# Interface edits in a minibinder against the phosphatase SixA

The binder covers a pocket lined with arginines and histidines on SixA, a phosphohistidine phosphatase from Gammaproteobacteria, together with the loops and helices around its rim. The starting design is a helical minibinder of 80 residues.

Target sequence: MKLYFMRHGMAVNVAGAGADAERPLTEQGRRQVAAVIDRREAVLGDLEMIITSPYLRTRQTAGIVSERLNFQGELLVCDELTPDSNITVLAGLLNKLNPVAALLVTHQPFIGNVLSALVGDSQLRAIEPAWLVALETEAISPGYADLAWLQMPGS

Starting binder sequence: MTEEEREEGVRDLKRAFRRKAAEFKAQGLPIRNLDDFIQALLNDAEFRREMRKYFDLDQLYDAMMELLPDLQEVYNEFFA

Here is the predicted structure of the unmutated complex.
Amino acid sequence: MKLYFMRHGMAVNVAGAGADAERPLTEQGRRQVAAVIDRREAVLGDLEMIITSPYLRTRQTAGIVSERLNFQGELLVCDELTPDSNITVLAGLLNKLNPVAALLVTHQPFIGNVLSALVGDSQLRAIEPAWLVALETEAISPGYADLAWLQMPGS
Amino acid sequence: MTEEEREEGVRDLKRAFRRKAAEFKAQGLPIRNLDDFIQALLNDAEFRREMRKYFDLDQLYDAMMELLPDLQEVYNEFFA
Repeated sequence: MKLYFMRHGMAVNVAGAGADAERPLTEQGRRQVAAVIDRREAVLGDLEMIITSPYLRTRQTAGIVSERLNFQGELLVCDELTPDSNITVLAGLLNKLNPVAALLVTHQPFIGNVLSALVGDSQLRAIEPAWLVALETEAISPGYADLAWLQMPGS
Repeated sequence: MTEEEREEGVRDLKRAFRRKAAEFKAQGLPIRNLDDFIQALLNDAEFRREMRKYFDLDQLYDAMMELLPDLQEVYNEFFA
């Protein structure tokens, strides 16, 4: 199974819990996402699913990815990818969907918690906006994944 | 968010780091490094609820990373 994890691009700052789901990407956030995807376009050709959290900033990030790749596969919106999710919830989702290759568009602290657990490397916790992480794994369990590569917008 | 609201949020965050560190130490939580302290904060329901006035969870993470020097100082005082 190939899993790609992406933290949404930089989003606007707004106060209060009522605004959380409504924060859009900044112009810089949009450029970050596009740059990352353009650099990895060739290896992302095997992608069959894009799965995003329901927040505007992750949906916008997934939209940019879909556009840049001219993606023709399945795009899903899943509550399992919210900031407060966990590896057990993710395992339930992926066991049900059973993808060969999927991109997961999500948030901190969830993305850092999952990546550090799956690979067994706490250095993978510090995922910044628009970073894209590629894993290979046979199971959604701690220590089962191998890091294939990490792509940052500036590198 | 206004600059005044952001400044208030940062001040409240710094105060909460120290208060929660004292609580975690009193509870005997296994905080062995800075990362354990940061994870304990992010998993603490009271801390998340109090900070929700200023930050959603994704923003709270980013605000804490901007305050890493303050987090390190509090960690060293209570757990190192």

All structures here are models, and every statement about binding is a prediction drawn from scoring a modelled interface, with nothing measured. Each step edits the template, meaning the best design so far, and is compared with it.

## Step 1: p.Arg52Tyr/p.Asp58Glu/p.Gln59Leu

In the starting binder, Arg52 rests on target Ala17. Asp58 forms salt bridges with target Arg7 and Arg57 and hydrogen bonds with His8 and His107. Binder Gln59 hydrogen-bonds to target Asn13 and the Val14 backbone, and lies against Arg23.

The variant scores far below the template and cannot be placed reliably on SixA. Leucine cannot make the side-chain hydrogen bonds of glutamine, which may contribute, but the edits are not separated here.

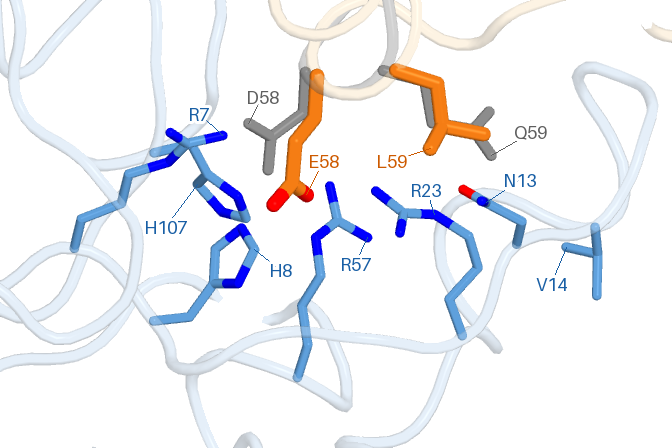
Edits p.Asp58Glu/p.Gln59Leu laid onto the template's pose, with old side chains in gray, new ones in orange and target residues, including Arg7, Asn13, Arg57 and His107, in blue. Throughout, dashed lines are the polar contacts of just the one model drawn; the discussion ignores those that don't recur across predictions.

## Step 2: p.Leu57Val/p.Tyr61Trp

Both positions lie in the binder's fourth helix, where Leu57 nestles against target Pro83, Asp84 and Pro109, and Tyr61 against Gln108.

This pair scores far below the template, with no dependable binding mode. Valine may be too short to reach the prolines and is less suited to a helix, although its effect cannot be told apart from that of tryptophan in this step.

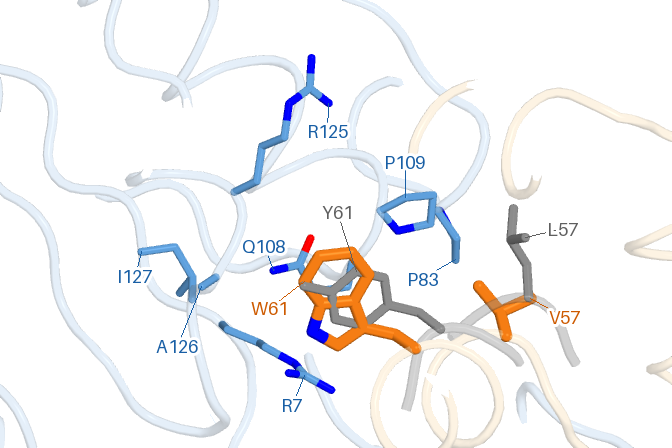
Edits p.Leu57Val/p.Tyr61Trp with target Pro83, Gln108, Pro109 and Arg125.

## Step 3: p.Tyr54Val/p.Asp62Glu

Tyr54, in the binder's third helix, only grazes target Ala15 and Gly16. Asp62, in the fourth, forms a salt bridge with target Arg7.

The result scores far below the template, and its position on the target is uncertain. Glutamate keeps the charge, so its extra length may fit poorly, or losing the tyrosine ring may disturb the binder itself.

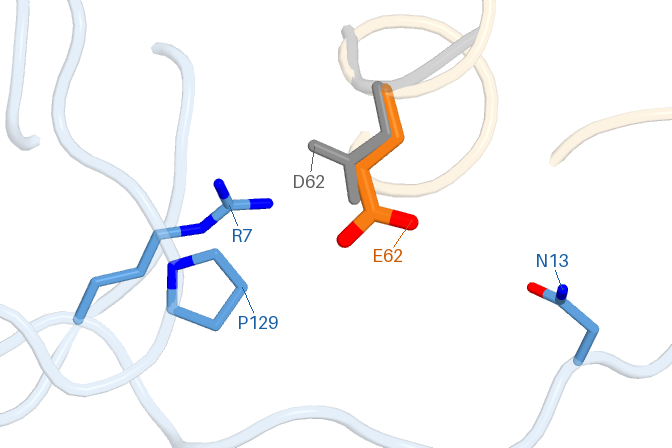
Edit p.Asp62Glu laid onto the template's pose, with target Arg7, Asn13 and Pro129.

## Step 4: p.Asp58Tyr

A neutral aromatic residue replaces the fourth-helix aspartate that engages target Arg7, Arg57, His8 and His107.

Alone, this edit scores far below the template. The binder adopts a different pose, with Tyr58 against target Glu128. The pocket probably cannot accommodate a bulky ring that offers its arginines no negative charge.

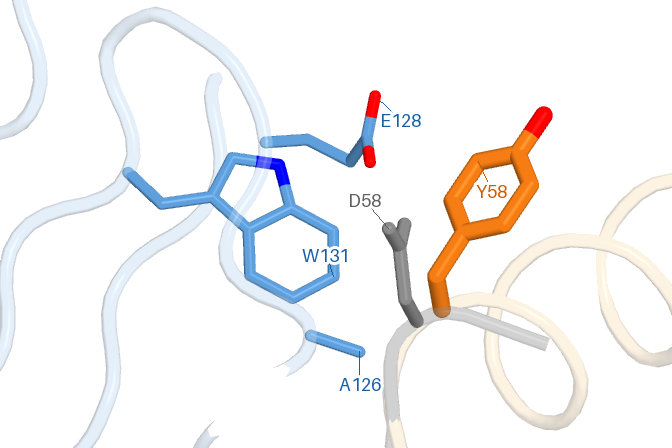
Edit p.Asp58Tyr, with the old binder laid onto the new pose near target Ala126, Glu128 and Trp131.

## Step 5: p.Asp56Asn

Binder Asp56, in the loop before the fourth helix, forms a salt bridge with target Arg23 but also touches the like-charged Asp20. Asparagine keeps the shape and removes the charge.

The amide scores far below the template, and the model finds no convincing placement. Losing the salt bridge could matter, but a repulsion is removed too, so the contacts do not explain the result.

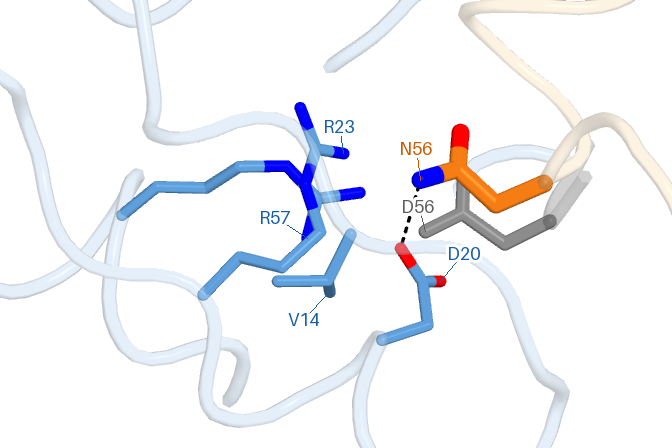
Edit p.Asp56Asn with target Val14, Asp20, Arg23 and Arg57.

## Step 6: p.Leu57His

Histidine replaces the binder leucine that sits against target Pro83, Asp84 and Pro109.

The design scores far below the template and has no well-defined docking position. A flat, polar ring is probably a poor substitute for an aliphatic side chain on this proline patch.

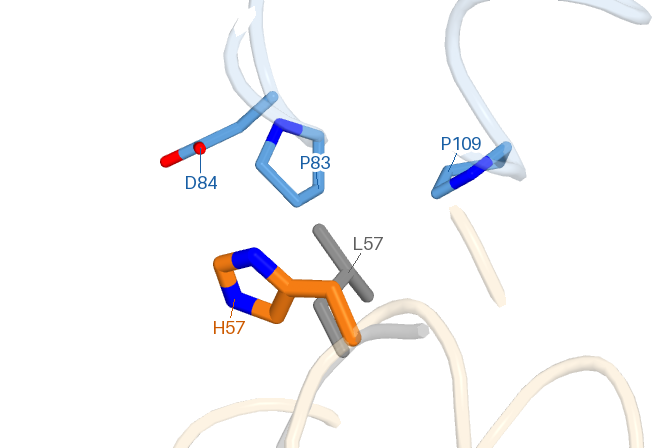
Edit p.Leu57His with target Pro83, Asp84 and Pro109.

## Step 7: p.Asp58Glu

This edit lengthens by one methylene the binder acid held by target Arg7, Arg57, His8 and His107.

The variant scores above the template and replaces it. Glu58 keeps those interactions, adds contact with target Gln108 and hydrogen-bonds to its backbone. The longer reach appears to seat the carboxylate more fully. The drop in step 1 therefore probably involves the accompanying edits.

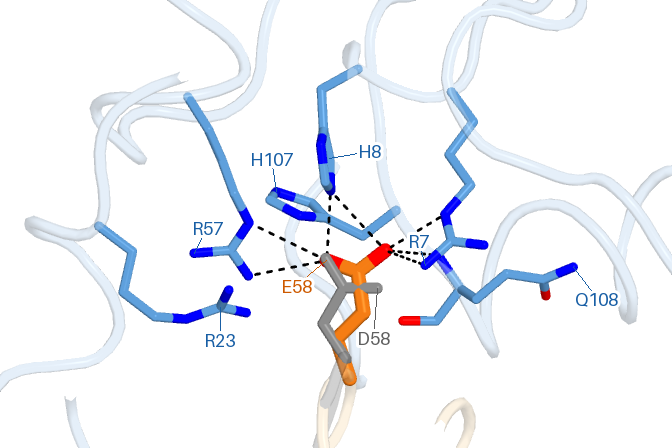
Edit p.Asp58Glu with target Arg7, His8, Arg57, His107 and Gln108.

## Step 8: p.Arg52Glu/p.Asp56His/p.Glu58Ser

Binder Arg52 touches target Ala17, Asp56 lies by target Asp20 and Arg23, and Glu58 occupies the basic pocket.

Together the edits score far below the template. The pose changes: Glu52 meets target Gln123, His56 brushes Ala126, and Ser58 touches Ala126 and hydrogen-bonds to Glu128. As in step 4, removing the acid plausibly releases the binder from the pocket, though the other edits may contribute.

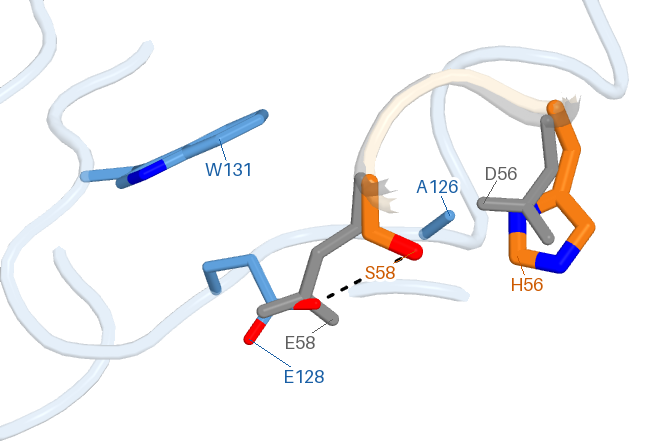
Edits p.Asp56His/p.Glu58Ser, with the old binder laid onto the new pose near target Ala126, Glu128 and Trp131.

## Step 9: p.Asp35Glu/p.Leu42Val/p.Tyr61Gln

In the binder's second helix, Asp35 forms a salt bridge with target Arg125 and Leu42 skims Pro109. Binder Tyr61 leans on target Gln108 and, in this template, hydrogen-bonds to it.

The combination scores far below the template, without a trustworthy pose. Smaller side chains at 42 and 61 may remove packing near target Gln108 and Pro109, but no single cause is isolated.

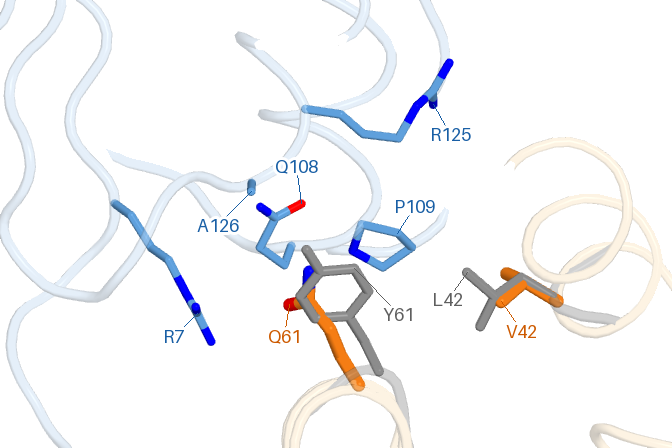
Edits p.Leu42Val/p.Tyr61Gln laid onto the template's pose, with target Gln108, Pro109 and Arg125.

## Step 10: p.Met1Val

The binder's N-terminal methionine makes only glancing contact with target Val14 in this template.

Valine scores about level with the template and is not carried forward. It lightly touches target Val14 and Ala15, suggesting that this peripheral side chain contributes little.

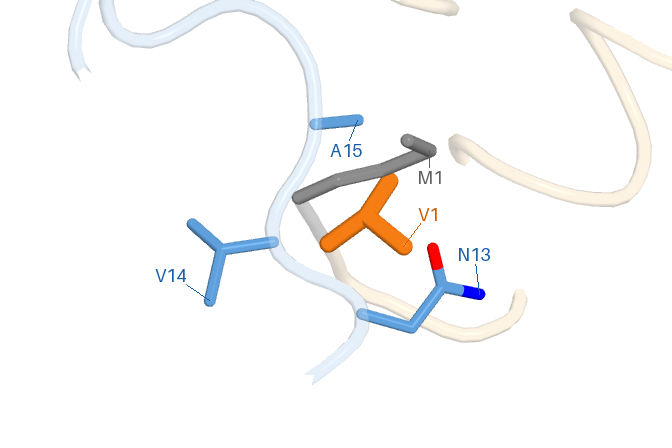
Edit p.Met1Val with target Asn13, Val14 and Ala15.

## Step 11: p.Asp56Ala/p.Tyr61Trp

Binder Asp56 pairs with target Arg23 while sitting close to Asp20, and binder Tyr61 contacts and hydrogen-bonds to target Gln108.

Scoring above the template, this variant becomes the new one. Ala56 fits against target Ala17 and Asp20, while Trp61 spreads across Gln108, Pro109 and Arg125. Elsewhere, binder Met1 gains contact with target Gly16, binder Gln59 trades target Asn13 and Arg23 for Asp20, and binder Arg48 loses a salt bridge with target Asp84.

Relief of charge repulsion and a broader aromatic surface may outweigh the lost polar contacts, though neither edit can be credited alone. Asparagine also removes the charge in step 5, so any benefit from alanine probably depends on its small size. The acceptance of Trp61 points toward Val57 as the problem in step 2.

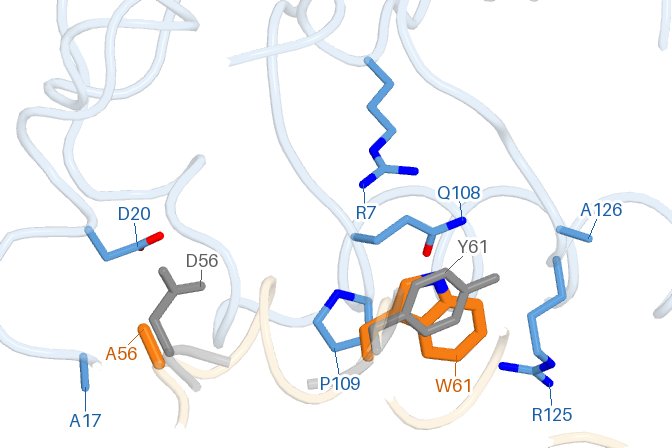
Edits p.Asp56Ala/p.Tyr61Trp with target Ala17, Asp20, Gln108, Pro109 and Arg125.

## Step 12: p.Ala56Gln/p.Gln59Arg

Binder Ala56 adjoins target Ala17 and Asp20. Gln59 now hydrogen-bonds to the target backbone at Val14 and Gly16 and touches Asp20.

The edited binder scores far below the template and finds no settled position. The larger side chains may crowd this edge of the site, and Arg59 would bring positive charge near target Arg23.

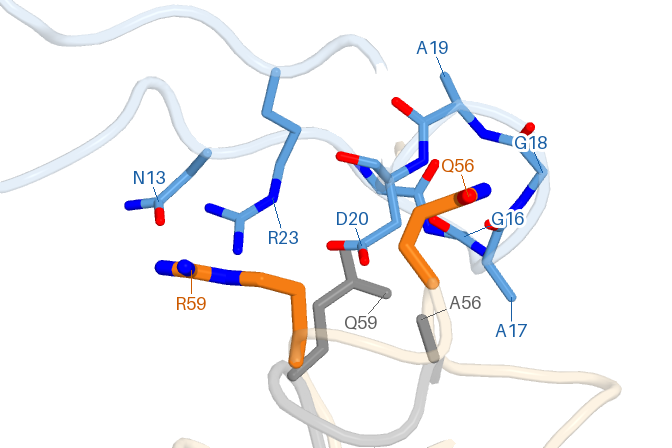
Edits p.Ala56Gln/p.Gln59Arg laid onto the template's pose, with target Asn13, Gly16, Ala17, Asp20 and Arg23.

## Step 13: p.Asp35Phe/p.Phe55Tyr/p.Glu66Pro

Binder Asp35 forms a salt bridge with target Arg125. In the binder's loops, Phe55 just reaches target Ala17, and Glu66 has no persistent target contact.

This set scores above the template, and all three edits are carried forward. Phe35 lies against target Arg125, Tyr55 grazes Gly16 and Ala17, and Pro66 still lacks a steady partner. Binder Gln39 moves from target Arg125 to a hydrogen bond with Asn113. Binder Met1 leaves target Gly16 to touch Asn13 and form a backbone hydrogen bond with it, while binder Gln59 loses contact with target Asp20.

A ring can interact favorably with arginine, and proline may stiffen its loop, but the share of each edit is unknown.

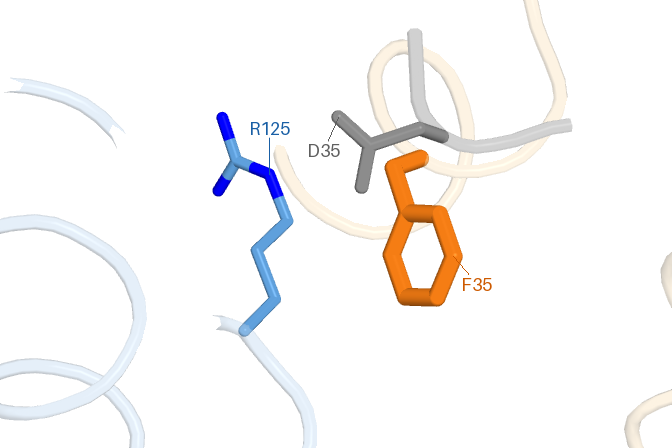
Edit p.Asp35Phe with target Arg125.

## Step 14: p.Glu58Asp

This edit restores the starting residue. Binder Glu58 currently engages target Arg7, Arg57, His8, His107 and Gln108, and also touches Pro83.

Aspartate scores far below the template. It retains the salt bridges and the hydrogen bond to target His8 but loses His107, Gln108 and Pro83, and binder Met1 loses its packing with target Asn13. Since the charge is unchanged, reach is the likely explanation, in agreement with step 7.

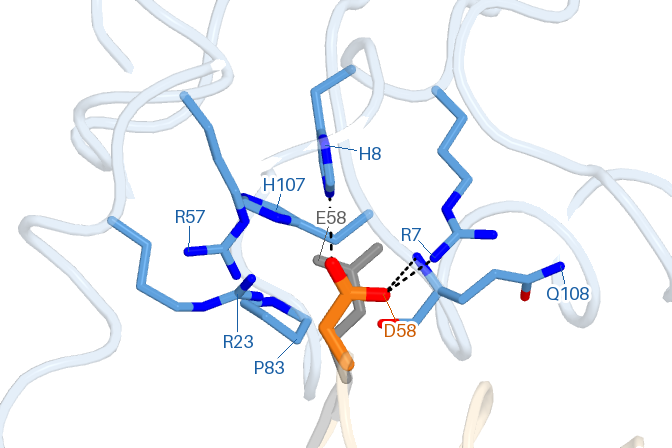
Edit p.Glu58Asp with target Arg7, His8, Arg57, Pro83, His107 and Gln108.

## Step 15: p.Glu5Gln/p.Gln39Glu/p.Tyr54Phe

Glu5, in the binder's first helix, brushes target Ala15. Gln39 hydrogen-bonds to target Asn113, and Tyr54 shares a backbone hydrogen bond with target Gly16.

The variant scores on a par with the template, which is retained. Gln5 still brushes Ala15, Glu39 exchanges Asn113 for a faint contact with target Arg125, and binder Glu58 loses touch with target Pro83. Phe54 keeps the backbone bond. Neither the tyrosine hydroxyl nor the bond to Asn113 appears essential.

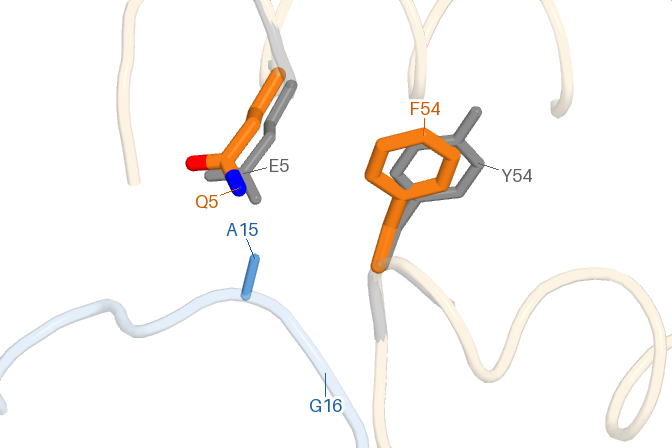
Edits p.Glu5Gln/p.Tyr54Phe with target Ala15 and Gly16.

## Step 16: p.Glu5Leu/p.Gln39Tyr/p.Tyr54Lys

The same binder residues change again: Glu5 beside target Ala15, Gln39 bonded to Asn113, and Tyr54 bonded to the Gly16 backbone.

Here the design scores below the template. Leu5 has no lasting target contact, Tyr39 rests on target Asn113 and Arg125, and Lys54 keeps the backbone bond. Binder Arg52 no longer lies against target Ala17. A ring at 54 may help support this part of the binder, consistent with steps 3 and 15, but that position never changes alone.

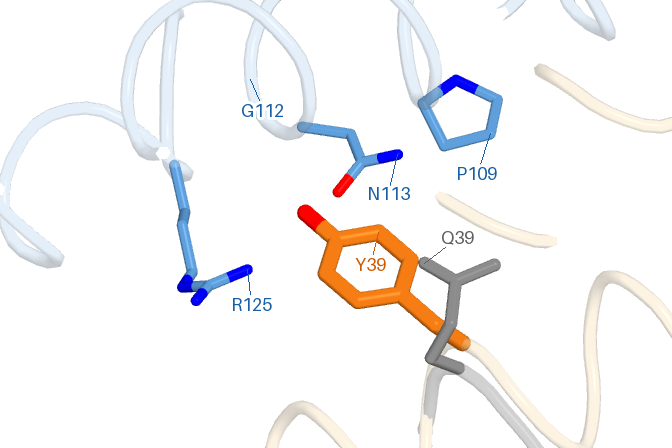
Edit p.Gln39Tyr with target Pro109, Gly112, Asn113 and Arg125.

## Step 17: p.Phe35Leu

An aliphatic side chain replaces the binder ring that lies against target Arg125.

The two designs score about the same, and the template keeps Phe35. Leu35 also contacts Arg125, although binder Leu42 loses its contact with target Pro109. General nonpolar packing thus seems sufficient here, with little need for an aromatic interaction.

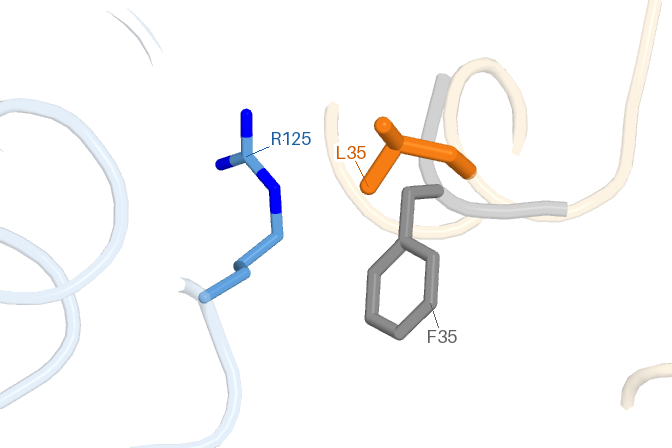
Edit p.Phe35Leu with target Arg125.

## Step 18: p.Glu5Ile/p.Leu57Asn/p.Glu58Lys

Binder Glu5 skims target Ala15, Leu57 covers target Pro83, Asp84 and Pro109, and Glu58 fills the arginine and histidine pocket.

This variant scores far below the template and cannot be docked with confidence. Lysine would face repulsion from target Arg7 and Arg57, while asparagine would put a polar group on the proline patch. Either could account for the drop.

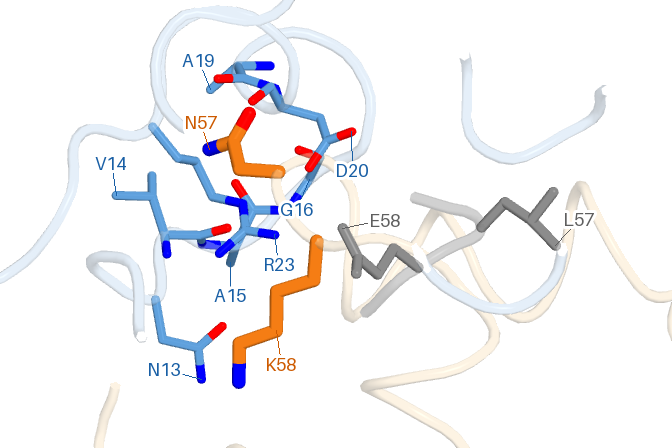
Edits p.Leu57Asn/p.Glu58Lys laid onto the template's pose, with target Asn13, Val14, Asp20 and Arg23.

## The resulting design: p.Asp35Phe/p.Phe55Tyr/p.Asp56Ala/p.Asp58Glu/p.Tyr61Trp/p.Glu66Pro

The best design combines the edits of steps 7, 11 and 13. It scores far above the starting binder, and its interface is predicted with confidence.

Final binder sequence: MTEEEREEGVRDLKRAFRRKAAEFKAQGLPIRNLFDFIQALLNDAEFRREMRKYYALEQLWDAMMPLLPDLQEVYNEFFA

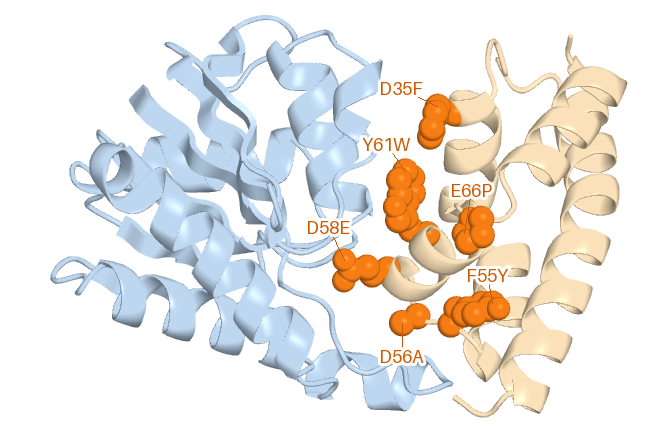
The whole final complex, with the target in pale blue, the binder in pale orange and side chains that differ from the start as orange spheres.

## What SixA wants from a binder

The predictions favor an interface built around the binder's fourth helix. Its anchor is glutamate at 58, long enough to pair with target Arg7 and Arg57 while hydrogen-bonding to His8, His107 and the Gln108 backbone. Beside it, Leu57 covers the target's proline patch and a large aromatic residue at 61 covers Gln108 and Pro109. Binder Asp62 also pairs with target Arg7, and in the final model Gln59 again contacts target Asn13 and Arg23 as well as the Val14 backbone. Neither of these positions is edited alone.

At the rim, the models favor alanine at binder position 56, at least alongside Trp61, and accept phenylalanine or leucine at 35 against target Arg125. Binder residues 1, 52 and 54 hold the target's Asn13 to Ala17 segment through backbone hydrogen bonds, with a ring possibly preferred at 54.

The predictions most clearly disfavor shortening or removing the acid at binder position 58 and placing a polar residue at 57. Asparagine at 56 also scores poorly. With less certainty, because the edits come in groups, they argue against larger residues at 56, valine at 57, leucine or arginine at 59, loss of the ring at 61 and a longer acid at 62.